# Mutating a minibinder against a BIG2 domain-containing protein

The target is a BIG2 domain-containing protein from Amycolatopsis.

Target sequence: MNEPVRAATAELRVTYGQFLVRDYDSWVSEDLSPATSNGLVAADSSGAVILTGINTGRVNVTVELLDSAPGSVDLDDWDEVVEVSVDSEDGELIACGLEDSPLEFPFLSHAGPRPYRLRVHARGRDTAPHLNRFDPVEDYKISVWPAPEATETVYKQSDKYGQQVRARRTRP

Starting binder: MTELGKKILEVFKEAAKEVAKKLKTEDEVEVHLYRTKADLYFVYQRLTGTLKVDPREAKKELEEVFKEVKKEVKKVAAAN

Predicted structure:
Amino acid sequence: MNEPVRAATAELRVTYGQFLVRDYDSWVSEDLSPATSNGLVAADSSGAVILTGINTGRVNVTVELLDSAPGSVDLDDWDEVVEVSVDSEDGELIACGLEDSPLEFPFLSHAGPRPYRLRVHARGRDTAPHLNRFDPVEDYKISVWPAPEATETVYKQSDKYGQQVRARRTRP
Amino acid sequence: MTELGKKILEVFKEAAKEVAKKLKTEDEVEVHLYRTKADLYFVYQRLTGTLKVDPREAKKELEEVFKEVKKEVKKVAAAN
């Protein structure tokens, strides 16, 4: 068991207000994007879809690889925090845009092919909603650890972008 | 390339070229290309999901189709 947390930060391309977490050669289910009722992330065994404020451009993403669940939740620095489960069938789990498979991040599946818990943190989604921004103004942190599949847990929902998504997803 | 892939290429090439005629900056071309590839992603996502096309073959064909569409978009945008 390694005590040090491994982390990497890079700019990630986003299009249509989203980016993905998935195994390198797999496809996220087409049912996931409509299922993002919490306003930040939807996930199943095929991967995850994470909603961004900007439509097209780049965001800052930090991935944080952990051996187990953090003892606490970092709420003060983030606007929205949601925890979901994905499965890494091939052990090649990556964060990427719809159109790319960036190799700048380590595989999030550092413990091999198995289920992982993702704690997704978002900040700055209200800065330039629905716009195209190539200089990042939004920050995301994805904490990842091996864990059995579990239901979604919402820790914080405070940005306006997420509120508007949730309102649209609950209207008839 | 599959026969379906050839039809997808034909449709995307024509649609993307029409938009490209109006593009004036490198940033506009980049956005157009990002969105074009994302649109292709949604098409091929459907093929792997509902229609059970092999995911690795779908990824390969998507890249082949996009490569040809990108070439045409850049050609049209450069002539503006």
């Amino acid at each position: 068991m390694n005590e040090p947390v491994r982390a990497a930060t890079a700019e990630l391309r986003v299009t249509y207000g989203q980016f993905l977490v998935r195994d390198y050669d797999s496809w996220v289910s087409e049912d996931l994007s409509p299922a993002t009722s919490n306003g930040l992330v939807a996930a199943d065994s095929s991967g995850a879809v994470i909603l961004t404020g900007i439509n097209t451009g780049r965001v800052n993403v930090t991935v944080e690889l952990l051996d187990s669940a953090p003892g606490s939740v970092d709420l003060d620095d983030w606007d929205e925090v949601v925890e979901v489960s994905v499965d890494s069938e091939d052990g090649e789990l990556i964060a990427c845009g719809l159109e790319d498979s960036p190799l700048e991040f380590p595989f999030l599946s550092h413990a091999g092919p198995r289920p992982y818990r993702l704690r997704v943190h978002a900040r700055g989604r209200d800065t330039a909603p629905h716009l195209n921004r190539f200089d990042p103004v939004e920050d995301y942190k994805i904490s990842v650890w091996p864990a059995p599949e579990a239901t979604e847990t919402v820790y914080k929902q405070s940005d306006k972008y997420g509120q508007q998504v949730r309102a649209r997803r609950t209207r008839p | 390339m599959t026969e379906l892939g050839k039809k997808i290429l034909e449709v995307f090439k024509e649609a993307a070229k029409e938009v490209a005629k109006k593009l004036k900056t490198e940033d506009e071309v980049e956005v157009h290309l990002y969105r074009t590839k994302a649109d292709l992603y949604f098409v091929y996502q459907r093929l792997t999901g509902t229609l059970k096309v092999d995911p690795r073959e779908a990824k390969k064909e998507l890249e082949e189709v996009f490569k040809e569409v990108k070439k045409e978009v850049k050609k049209v945008a450069a002539a503006n």

All structures and binding effects described here are computed predictions, not experimental measurements.

## The binder's second and third helices

Does binding get better or worse with p.His32Leu, at a second-helix position that makes no steady contact with the target? Better, the prediction says, so this becomes the best design so far. Leu32 makes no steady contact either, although binder Asp27 now rests against target Phe134. Leucine may stabilize the helix, but the contacts offer no clear explanation.

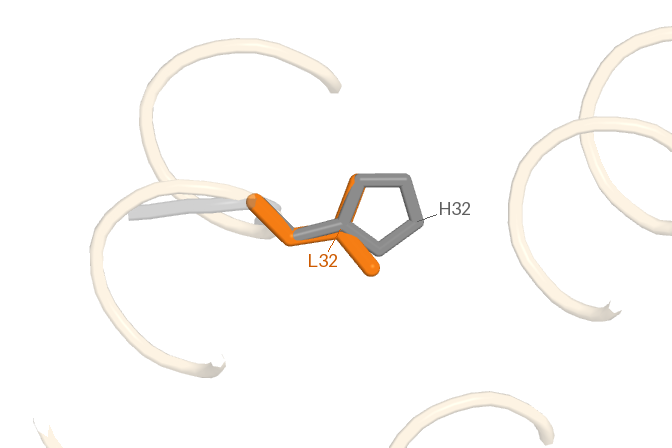
Close-up of p.His32Leu, with the old side chain gray and the new one orange; target residues, blue in other close-ups, are too distant to appear. Throughout, dashed lines are the polar contacts of just the one model drawn; some don't hold up in repeat predictions, and the text doesn't count them.

Would p.Ala58Val, enlarging a third-helix residue that touches target Trp27, tighten or loosen the grip? Loosen it, as modelled, so Ala58 stays. Valine still meets Trp27, and binder Lys59 joins it there. However, hydrogen bonds from binder Thr50 to target Glu30 and from binder Pro55 to target Trp27 disappear, along with Lys59's salt bridge to target Asp25. The branched side chain may nudge its neighbors out of place.

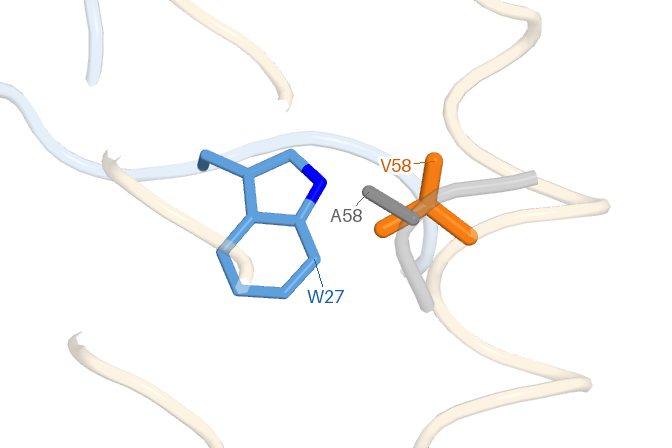
The p.Ala58Val mutation beside target Trp27.

## Around target Tyr16 and Leu98

Binder Arg35 lies against target Tyr16 and hydrogen-bonds to Asn55, Thr56 and Asn132. Does the p.Arg35Gln variant hold on more tightly? It is predicted to, and Gln35 is carried forward. Glutamine keeps the Tyr16, Asn55 and Thr56 contacts, gives up Asn132 and adds target Thr15. A shorter, neutral amide may fit this polar spot well enough to outweigh other losses, including the salt bridge between binder Glu30 and target Arg58.

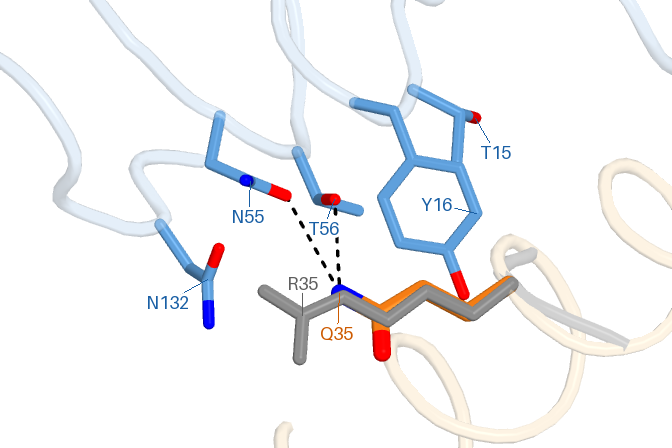
The p.Arg35Gln mutation among target Thr15, Tyr16, Asn55, Thr56 and Asn132.

Binder Ala38 nestles among target Thr15, Tyr16 and Leu98. Were the binder to carry p.Ala38Leu, how would it fare? Far worse than the best design so far, by prediction, so alanine remains. The variant cannot be placed reliably on the target, leaving no new contacts to interpret. Probably a space that suits a methyl group has no room for leucine.

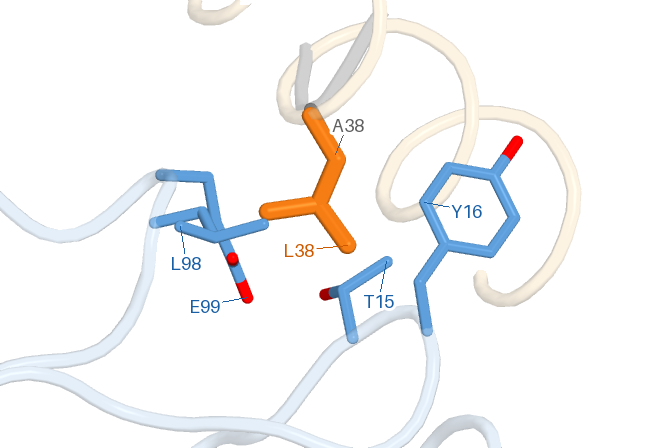
The p.Ala38Leu variant laid onto the earlier design's pose, with target Thr15, Tyr16, Leu98 and Glu99.

Suppose your budget covers only variants that improve binding. Does p.Tyr41Leu, replacing a ring that touches target Leu20, Trp27 and Leu98, qualify? It doesn't; predicted binding is about flat, and Tyr41 stays. Leucine reaches Trp27 and Leu98 but misses Leu20, while binder Tyr44, Thr48 and Pro55 lose contacts with Trp27. A smaller hydrophobic side chain seems able to do much of the ring's job.

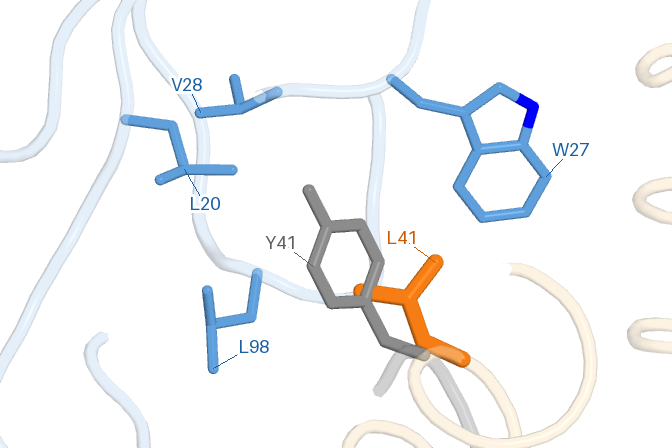
The p.Tyr41Leu mutation with target Leu20, Trp27, Val28 and Leu98.

## Polar contacts near target Asn55 and Val28

Binder Gln35 touches target Thr15 and Tyr16 and hydrogen-bonds to Asn55 and Thr56, whereas Val53, in a binder loop, has no lasting target contact. Does binding get worse or better with p.Gln35Arg/p.Val53Leu? Worse, according to the prediction, and neither mutation is kept. Arginine meets Tyr16, Asn55 and Asn132 but not Thr15 or Thr56. Leu53 stays off the target, and binder Lys59 loses its salt bridge to target Asp25. The earlier single mutation at position 35 makes arginine the likelier cause, though Leu53 may contribute.

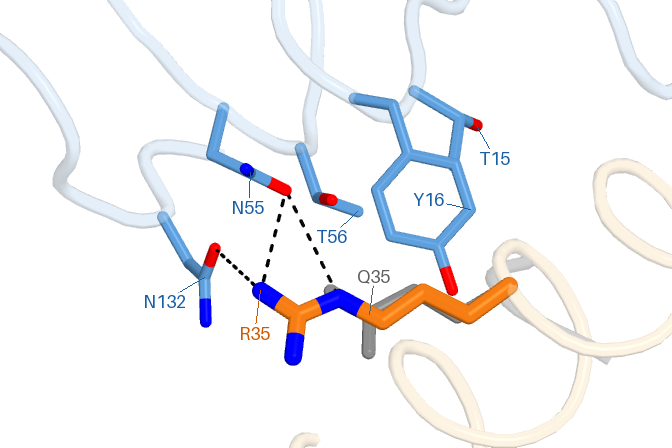
The p.Gln35Arg mutation with target Thr15, Tyr16, Asn55, Thr56 and Asn132.

Would p.Gln35Glu/p.Arg56Lys, changing that same glutamine and a binder arginine that forms a salt bridge with target Asp25, tighten or loosen the grip? Loosen it, in the model, so both are dropped. Glu35 keeps glutamine's hydrogen-bond partners but loses target Thr15, and Lys56 has no steady partner. Either a partly buried charge or the missing salt bridge could be responsible; this variant cannot separate them.

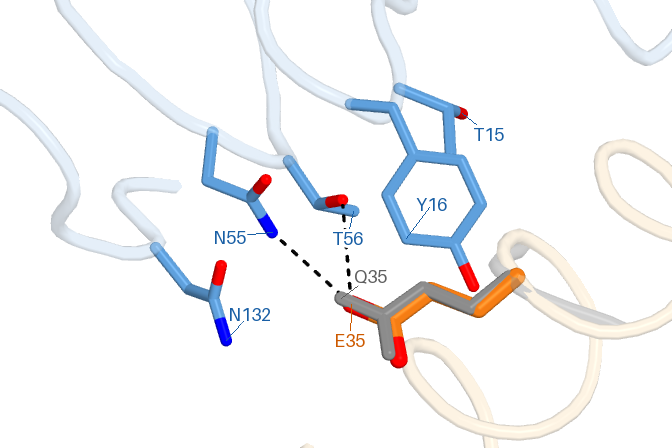
The p.Gln35Glu mutation near target Thr15, Tyr16, Asn55, Thr56 and Asn132.

Binder Gln45 leans on target Trp27 and Glu30 and hydrogen-bonds to the backbone of Val28. Does the p.Gln45Lys variant hold on more tightly? Seemingly not; its computed grip stays similar, and Gln45 remains. Lysine reproduces those contacts, although binder Phe42 parts from target Tyr16 and binder Leu62 from target Trp27. Length and a hydrogen-bond donor may matter more here than charge.

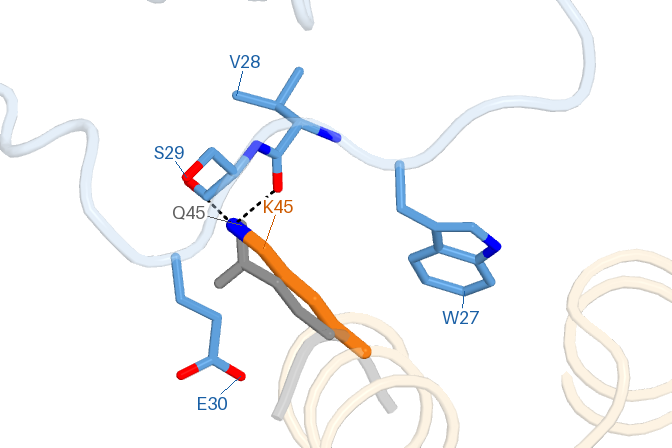
The p.Gln45Lys mutation alongside target Trp27, Val28, Ser29 and Glu30.

How would the binder fare with p.Gln35Tyr, which puts a ring where glutamine meets target Thr15, Tyr16, Asn55 and Thr56? It is predicted to fall far below the best design so far, so Gln35 stays. Tyrosine keeps all those partners, and the contacts do little to explain so large a drop. Its rigid bulk may strain the fit, which would agree with binder Val31 losing touch with target Asn132.

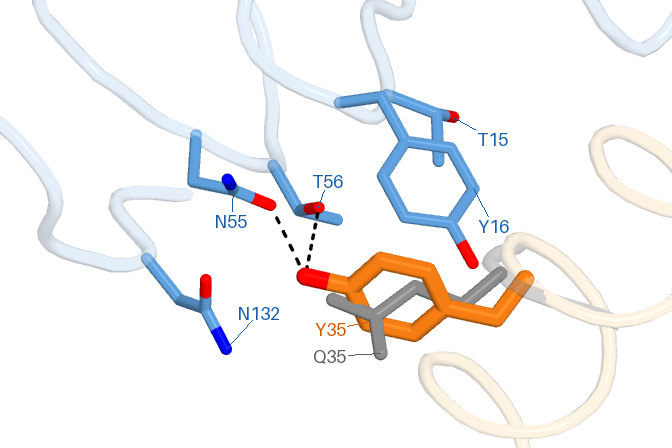
The p.Gln35Tyr mutation amid target Thr15, Tyr16, Asn55, Thr56 and Asn132.

## The target's Phe134 patch and the binder's periphery

Binder Tyr34 hydrogen-bonds to target Arg13 and lies against Arg13, Thr56, Gly57 and Phe134. If you can afford only improvements, does p.Tyr34Arg qualify? It doesn't; predicted binding falls sharply, and tyrosine is retained. No trustworthy bound arrangement emerges for this variant. Arginine presumably sacrifices the ring's broad contact surface while bringing positive charge close to target Arg13 and Arg58.

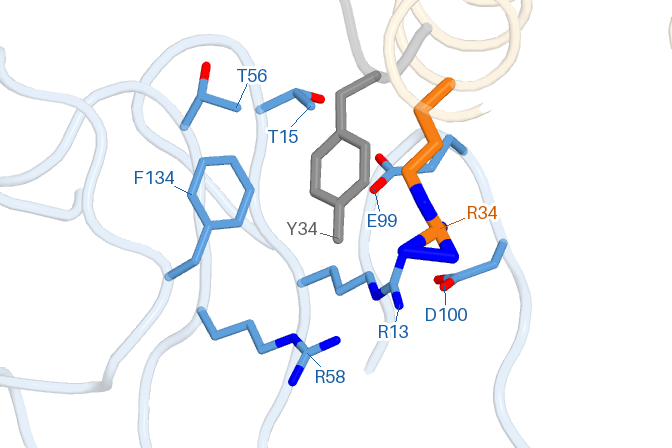
The p.Tyr34Arg mutation with target residues including Arg13, Thr56, Arg58 and Phe134.

Neither Glu14 in the binder's first helix nor Leu51 in its loop touches the target consistently. Does binding get worse or better with p.Glu14Lys/p.Leu51Ser? Better, as computed, and both mutations join the best design so far. The new residues also lack steady target contacts. Binder Lys59, however, trades its bonds to target Tyr24 and Asp25 for a hydrogen bond to the Ser26 backbone, and settles against Asp25 and Trp27. The benefit is probably indirect, and neither mutation can be credited alone.

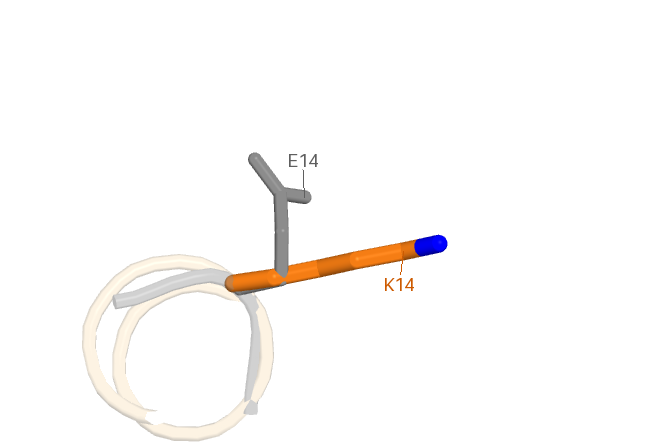
The p.Glu14Lys mutation, with no target residue near enough to draw.

The binder's own Glu30 rests against target Phe134. Would p.Glu30Lys tighten or loosen the grip? Loosen it greatly, the prediction says, so glutamate stays. Lysine finds no steady partner, the binder shifts on the target, and binder Tyr34 loses its hydrogen bond to target Arg13. With target Arg58 and Arg13 in this region, charge repulsion is a plausible cause.

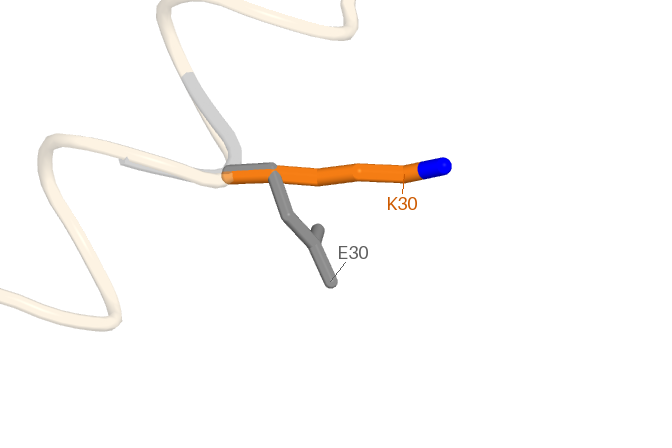
The p.Glu30Lys mutation, with the old binder laid onto the new pose and no target residue close enough to show.

## The target loops bearing Tyr16 and Trp27

Binder Gln35 hydrogen-bonds to target Asn55 and Thr56, while binder Phe42 covers target Tyr16 and Leu98. Were the binder to carry p.Gln35Leu/p.Phe42Trp, how would it fare? Far worse than the best design so far, as modelled, and the pair is discarded. Leu35 still touches target Thr15 and Tyr16, but its side chain cannot hydrogen-bond. Trp42 keeps Leu98 and loses Tyr16. Unpartnered polar groups, an oversized ring or both could account for the drop.

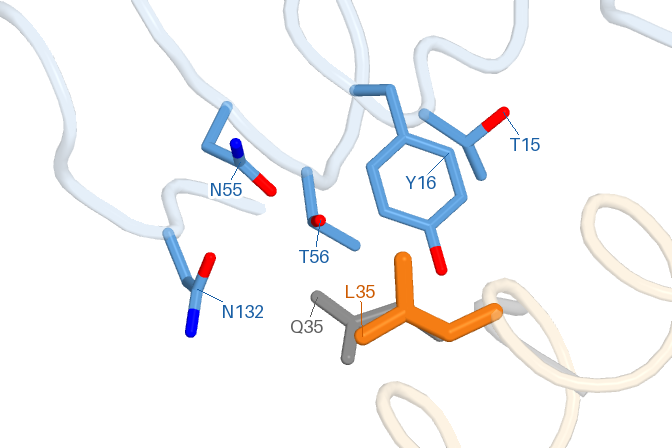
The p.Gln35Leu mutation with target Thr15, Tyr16, Asn55, Thr56 and Asn132.

Binder Lys59 lies along target Asp25 and Trp27 and hydrogen-bonds to the Ser26 backbone, close to the like charge of target Arg22. Does p.Lys59Leu earn a place in a budget reserved for improvements? It doesn't; expected binding drops steeply, and lysine stays. Leucine loses those contacts and only grazes target Glu99 and Asp100, while binder Lys37, Phe42 and Tyr44 also lose contacts. Lysine's reach and polar tip apparently outweigh any repulsion from Arg22.

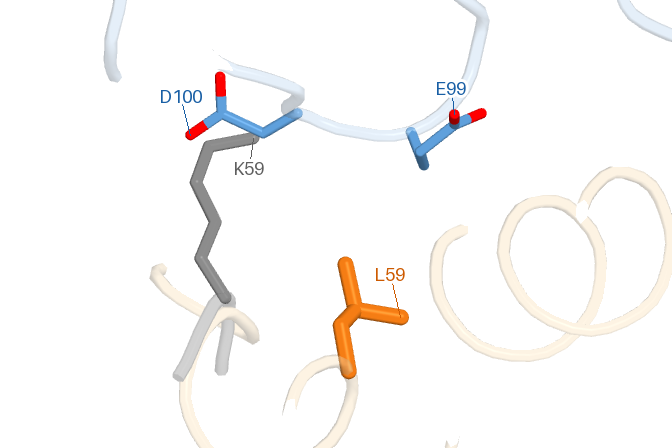
The p.Lys59Leu mutation near target Glu99 and Asp100, with the old binder laid onto the new pose.

Does the p.Lys59Arg variant, replacing the same lysine beside target Asp25, Ser26 and Trp27, hold on more tightly? Seemingly not; its predicted grip is similar, so Lys59 remains. Arginine keeps the Ser26 backbone bond and the Trp27 contact, and still sits near target Arg22. Although some contacts elsewhere lapse, either long, positively charged hydrogen-bond donor appears to serve.

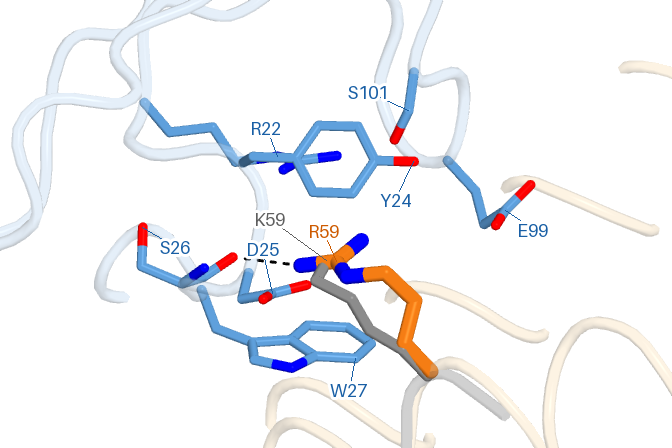
The p.Lys59Arg mutation with target residues including Arg22, Asp25, Ser26 and Trp27.

## The whole interface

The best design overall carries p.Glu14Lys/p.His32Leu/p.Arg35Gln/p.Leu51Ser. It is predicted to bind far better than the starting binder, with a confidently modelled interface.

Final binder: MTELGKKILEVFKKAAKEVAKKLKTEDEVEVLLYQTKADLYFVYQRLTGTSKVDPREAKKELEEVFKEVKKEVKKVAAAN

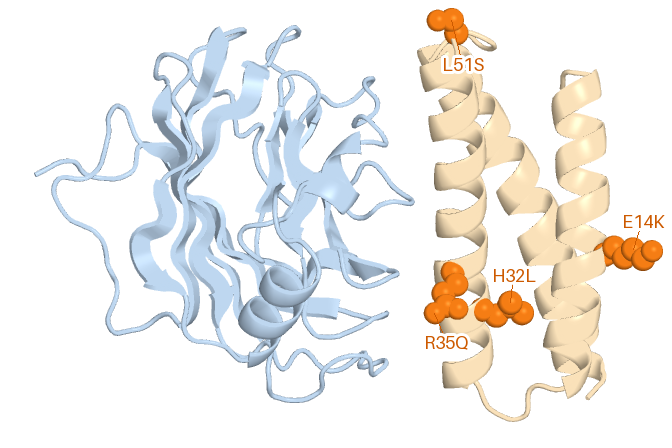
The final complex, with the target pale blue, the binder pale orange and side chains that differ from the start as orange spheres.

What does this target want from a binder? The predictions favor an interface carried by the binder's second helix: aromatic Tyr34 against target Arg13 and Phe134, neutral, polar Gln35 bonding to target Asn55 and Thr56, and tiny Ala38 among target Thr15, Tyr16 and Leu98. Hydrophobic residues at binder positions 41 and 42 cover target Leu98, with tyrosine or leucine acceptable at 41, while position 45 accepts glutamine or lysine.

On the third helix, they favor small Ala58 and a long, positive side chain at 59, both against target Trp27. They argue against extra bulk at binder positions 35, 38 and 58, positive charge at 30 and 34, and leucine at 59. Positions without steady target contacts also deserve attention, since Leu32 and the Lys14/Ser51 pair each improve predicted binding.